Changes to a minibinder against MSS4

The target is the guanine nucleotide exchange factor MSS4 from Homalodisca liturata.

Target sequence: MSGNNDLNSTVDVQSLIEEGKNKQTVFCIQCPSKILCKGVGHYKEIEFSLPNAGPKKIGSEGGVDKEVLKDYWQVDNIYDFENIGYSNTVDGHKYLICADCEVGPLGWQNLETKASYLAVARVKYGD

Starting binder sequence: QSLEELKKFLKKFLEEQIKILGPYFGHKKNQYRTFFNNAEDEEELYDVYYNFKKLVIKIKKKLQ

Every structure and every effect on binding described here comes from computation, not from measurement.

The first mutant changes the binder's second and third helices with Phe35→Ser + Glu44→Ser + Asp47→Asn, and it ranks lower than the start. Originally, Phe35 lies against target Ile78, Tyr79, Ile84 and Tyr86, Glu44 forms a salt bridge with target Lys94, and Asp47 hydrogen-bonds to target Tyr79. The mutant cannot be placed reliably. Taking a ring from that hydrophobic patch is a plausible cause, but the three effects cannot be separated. The start remains the working design.

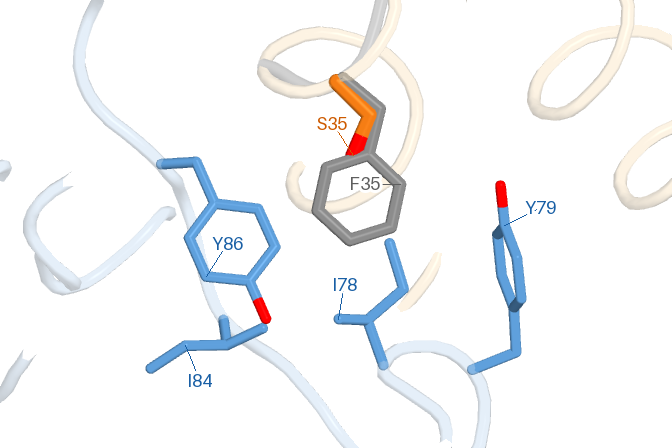
Phe35→Ser is overlaid on the earlier pose, with the old side chain gray, the new one orange, and target Ile78, Tyr79, Ile84 and Tyr86 blue. Each close-up shows one of several predicted models, with close polar atoms joined by dashes; the text follows the consensus of the predictions, so the two can differ.

With Asn51→Asp, in the third helix, predicted affinity is lower. Asn51 rests against target Tyr79, whereas the mutant has no dependable binding position. Since the two side chains are similar in shape, the negative charge may be unwelcome beside this ring.

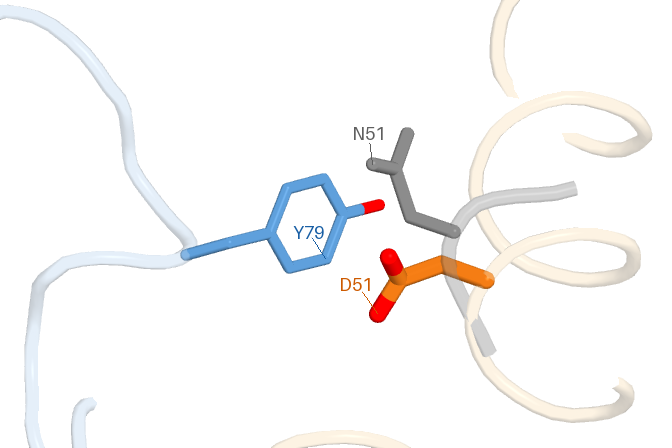
Asn51→Asp is shown beside target Tyr79.

Asn38→Phe, in the second helix, ranks about the same and is not kept. The asparagine touches target Ser87 and hydrogen-bonds to the backbone of target Tyr86, while its own backbone bonds to target Lys94. Phenylalanine instead lies along the target strand from Tyr86 to Asn88, so packing may offset the lost bonds.

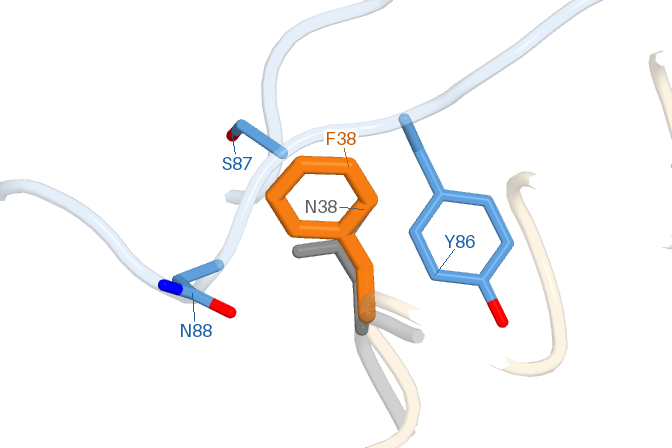
Asn38→Phe appears with target Tyr86, Ser87 and Asn88.

The predicted effect of Gln31→Phe, also in the second helix, is negative. Both residues touch target Asn83 and Ile84, but the ring gives up glutamine's hydrogen bond to the Ile84 backbone. It reaches target Tyr79, which binder Phe35 stops touching, and binder Thr34 and Asn38 lose contacts too. A rigid ring here seems to disturb its neighbors along the helix.

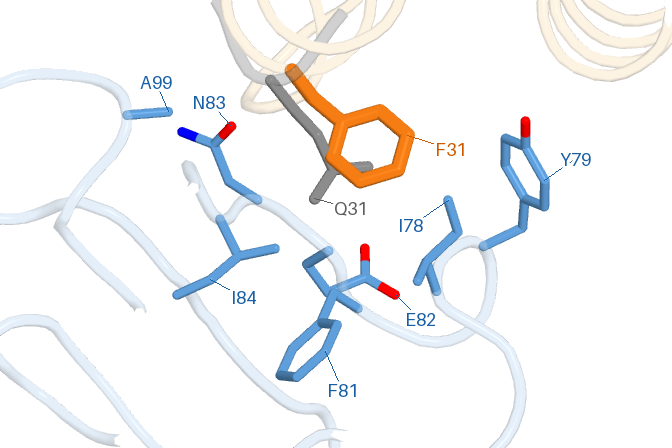
Gln31→Phe is shown near target Tyr79, Asn83 and Ile84.

Asn51→Leu ranks far lower. Where asparagine meets target Tyr79, leucine yields no trustworthy model of the complex. With both a charged and a hydrophobic replacement faring poorly, this position appears to prefer a neutral, polar side chain.

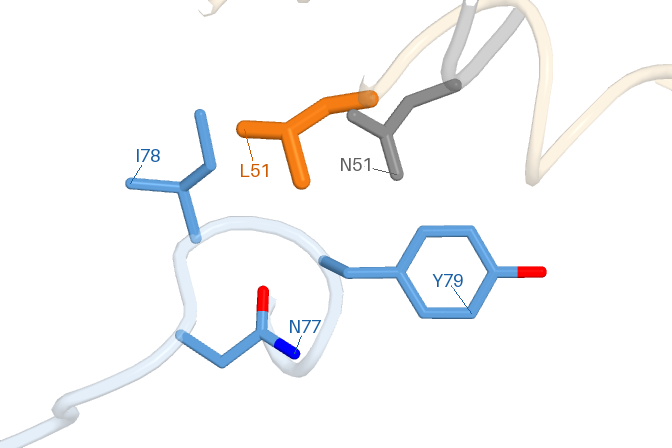
Asn51→Leu appears with target Asn77, Ile78 and Tyr79.

Gln31→Lys leaves predicted affinity about level and is set aside. Lysine stays against target Asn83 and trades the hydrogen bond to the target's Ile84 backbone for one to its Phe81 backbone. Binder Lys28 gives up that same partner and forms a salt bridge with target Glu82. A flexible chain apparently lets the contacts rearrange at little cost.

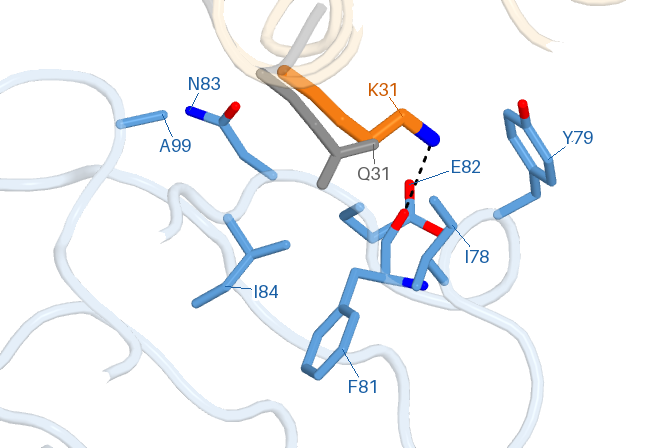
Gln31→Lys is drawn with target Phe81, Glu82, Asn83 and Ile84.

For Asp41→Thr, in the loop between the second and third helices, predicted affinity is higher. Neither residue holds a steady contact with the target, so contacts do not explain the gain. This mutant becomes the working design.

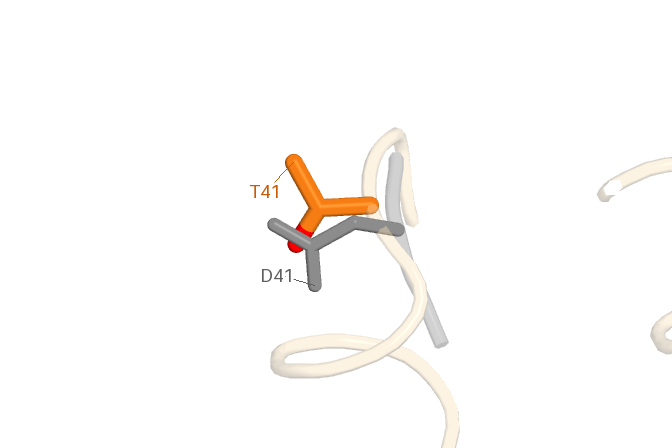
Asp41→Thr is shown with no target residue near enough to draw.

Gln31→Met + Thr34→Ser + Asn38→His, all in the second helix, ranks far higher. Methionine loses glutamine's hydrogen bond but touches target Phe81 as well as Asn83 and Ile84. Serine exchanges threonine's packing against target Gly85 and Ala99 for a hydrogen bond to the target's Tyr86 backbone. Histidine drops asparagine's bond to that backbone while keeping contact with target Tyr86, Ser87 and Lys94.

Pliable hydrophobic packing beside a small hydrogen-bonding residue may seat the helix better, even though binder Glu40 loses some contact with target Asn88 and Thr89. No single change can take the credit, and all three enter the working design.

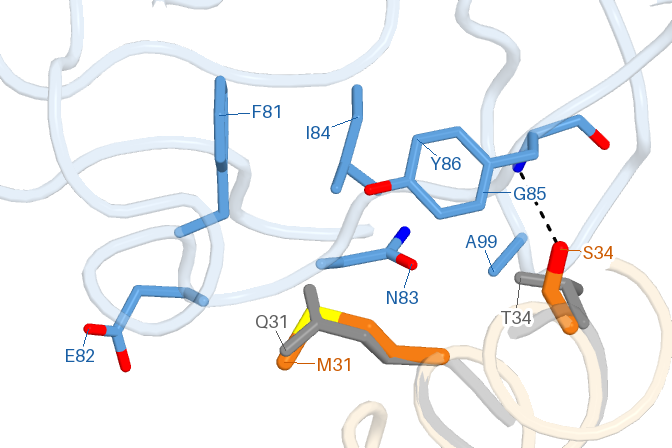
Gln31→Met and Thr34→Ser appear with target Phe81 through Tyr86 and Ala99.

His27→Arg + Glu40→Val + Asp47→Glu has a negative predicted effect. His27, in the loop before the second helix, hydrogen-bonds to target Ser33 and Asp100, while arginine finds no lasting partner. Valine cannot make Glu40's hydrogen bond to target Thr89 and only grazes the surface. Glu47 forms a salt bridge with target Lys114 in place of the bond to target Tyr79. Any of these losses could be responsible.

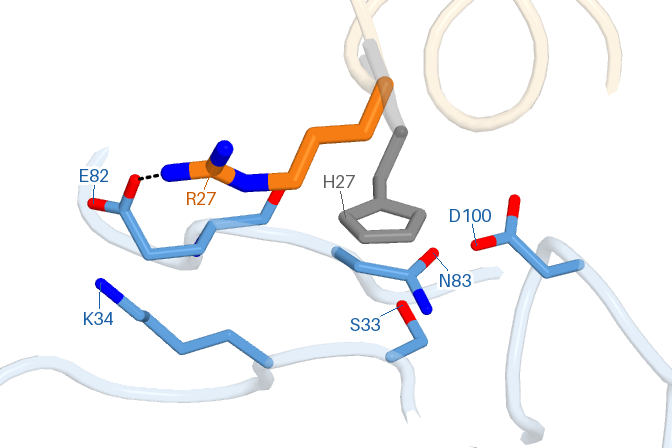
His27→Arg is shown with target Ser33, Asn83 and Asp100.

Predicted affinity is far lower for Asn30→His + Ser34→Ile + Phe35→Val, in the second helix. Histidine stays against target Ala99 but lacks asparagine's hydrogen bond to target Asp100. Isoleucine replaces serine's bond to the target backbone with packing against target Gly85, Ile97 and Ala99. Of the hydrophobic patch that Phe35 covers, valine reaches only target Tyr86, and binder Met31 picks up target Ile78 and Tyr79. The missing ring is again a suspect, though it is not tested alone.

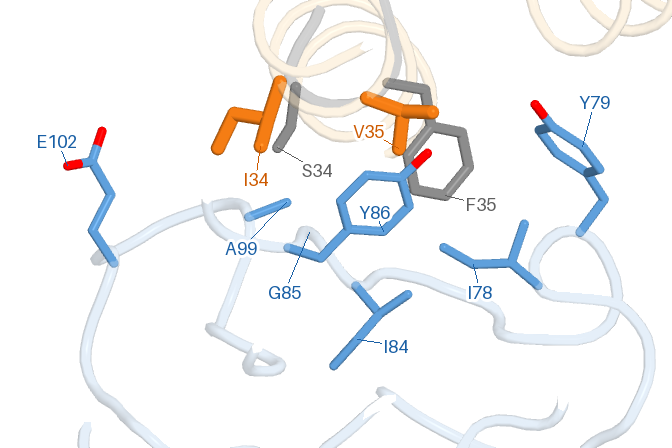
Phe35→Val and Ser34→Ile appear with target Ile78, Tyr79, Gly85, Tyr86 and Ala99.

Glu40→Asp, in the loop after the second helix, ranks about level and is not adopted. The shorter acid preserves the hydrogen bond to target Thr89 and adds a salt bridge with target Lys94. Charged groups must shed water to pair up, which may explain why the bridge adds so little.

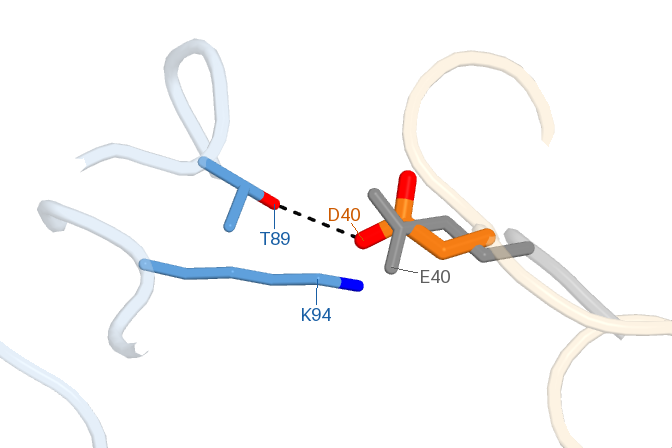
Glu40→Asp is drawn beside target Thr89 and Lys94.

The predicted effect of Asn30→Leu is neutral, so asparagine stays. It touches target Ala99 and hydrogen-bonds to target Asp100, whereas leucine simply leans on Asp100. That hydrogen bond therefore looks dispensable.

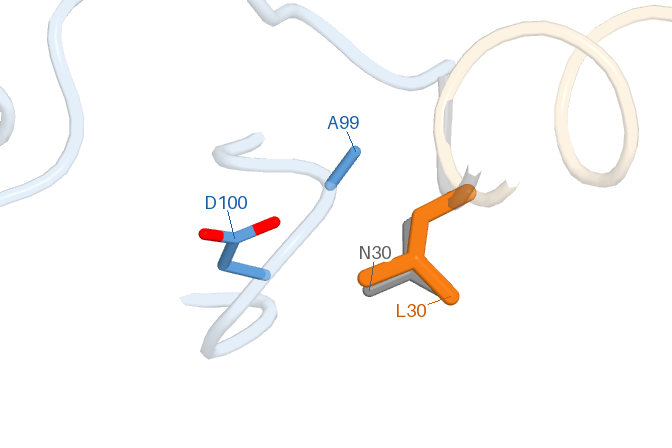
Asn30→Leu is shown with target Ala99 and Asp100.

His27→Arg + His38→Asn + Asp47→Glu ranks lower. This time arginine replaces histidine's hydrogen bonds with a salt bridge to target Asp100. Asn38 still contacts target Tyr86 and Lys94 but loses Ser87, and Glu47 merely brushes target Tyr79 instead of bonding to it. Both mutants carrying Arg27 and Glu47 rank lower, which casts suspicion on the pair without singling out either.

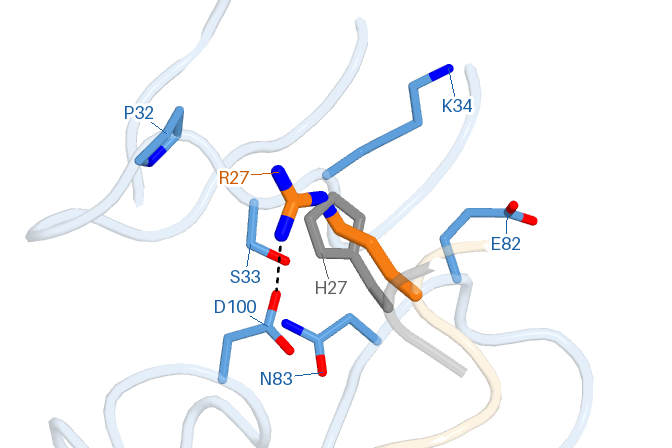
His27→Arg appears near target Ser33, Glu82 and Asp100.

With Glu44→Asp, in the third helix, predicted affinity is essentially unchanged, and glutamate stays. In the current working design Glu44 pairs with target Lys114, while the shorter aspartate has no consistent partner. This salt bridge seems to contribute little.

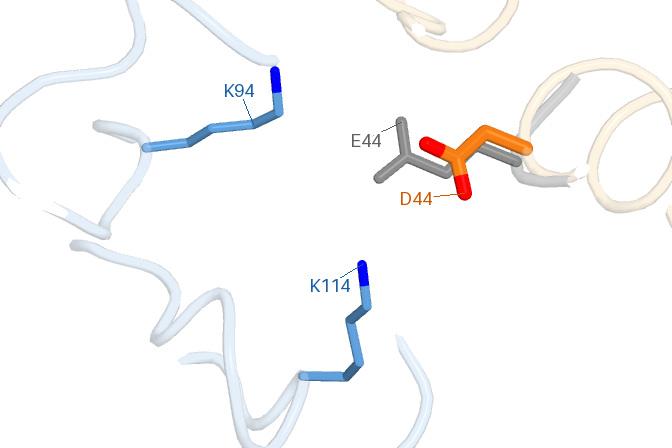
Glu44→Asp is shown with target Lys94 and Lys114.

Leu55→Tyr, further along the third helix, has a positive predicted effect and joins the working design. Neither side chain steadily touches the target. Elsewhere, binder His27 gains packing and hydrogen bonds with target Glu82, including its backbone. The benefit may be indirect, but the contacts do not show how it arises.

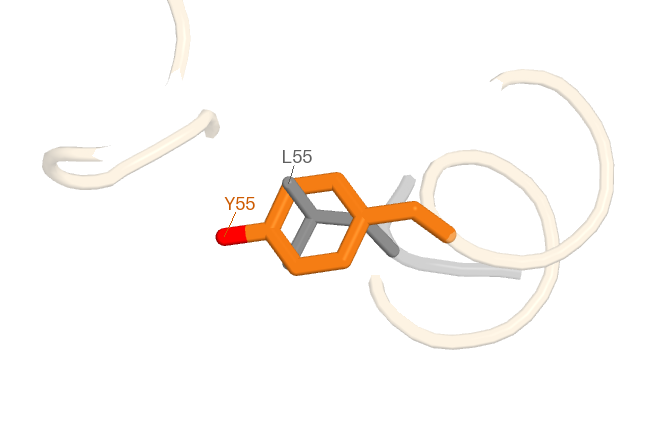
Leu55→Tyr is shown with no target residue within drawing range.

Lys19→Arg, in the first helix, ranks about the same and is left out. The positive charge is conserved, and neither residue engages the target in a sustained way.

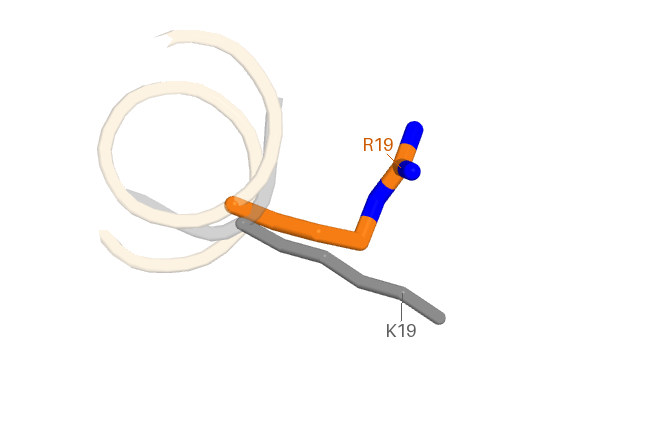
Lys19→Arg appears without any nearby target residue.

Glu44→Asp, now made with Tyr55 present, has a neutral predicted effect and is not kept. Here Glu44 pairs with target Lys94. Aspartate only skims target Lys114, while binder Glu40 takes over the bridge to Lys94, perhaps compensating.

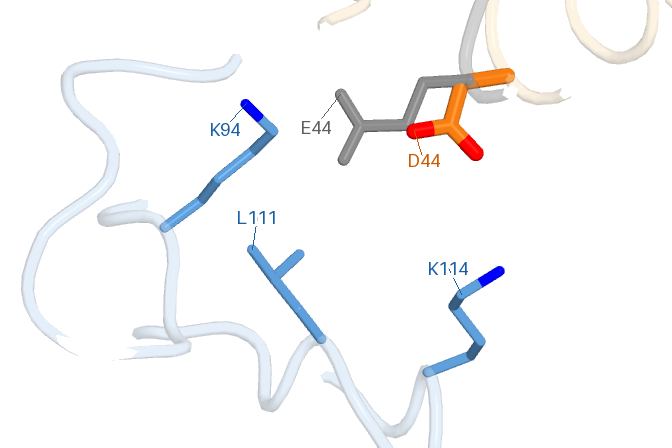
Glu44→Asp is drawn with target Lys94, Leu111 and Lys114.

The best design overall carries Gln31→Met + Thr34→Ser + Asn38→His + Asp41→Thr + Leu55→Tyr. It ranks far higher than the start, and its interface is predicted with confidence.

Final binder sequence: QSLEELKKFLKKFLEEQIKILGPYFGHKKNMYRSFFNHAETEEELYDVYYNFKKYVIKIKKKLQ

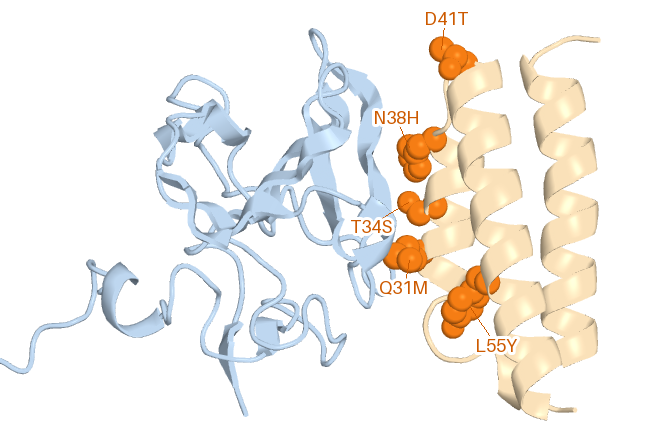
The final complex shows the target in pale blue and the binder in pale orange, with side chains that differ from the start as orange spheres.

The predictions favor a binder whose second helix lies along target Asn83 to Ser87, with Phe35 covering target Ile78, Tyr79, Ile84 and Tyr86. Both mutants that shrink this ring rank lower, although each carries other changes. Around it, the favored combination is flexible Met31, small, hydrogen-bonding Ser34, and His38 against the target strand. Target Tyr79 is also met by binder Tyr32, Asp47 and Asn51, with a neutral amide preferred at 51. Away from direct contact, the predictions favor binder Thr41 and Tyr55, for reasons that remain unclear.

Among the binder's other contact positions, 30 tolerates leucine, and 40 and 44 accept either acid. The predictions argue against phenylalanine at 31, against aspartate and especially leucine at 51, and, less certainly, against combining arginine at 27 with glutamate at 47.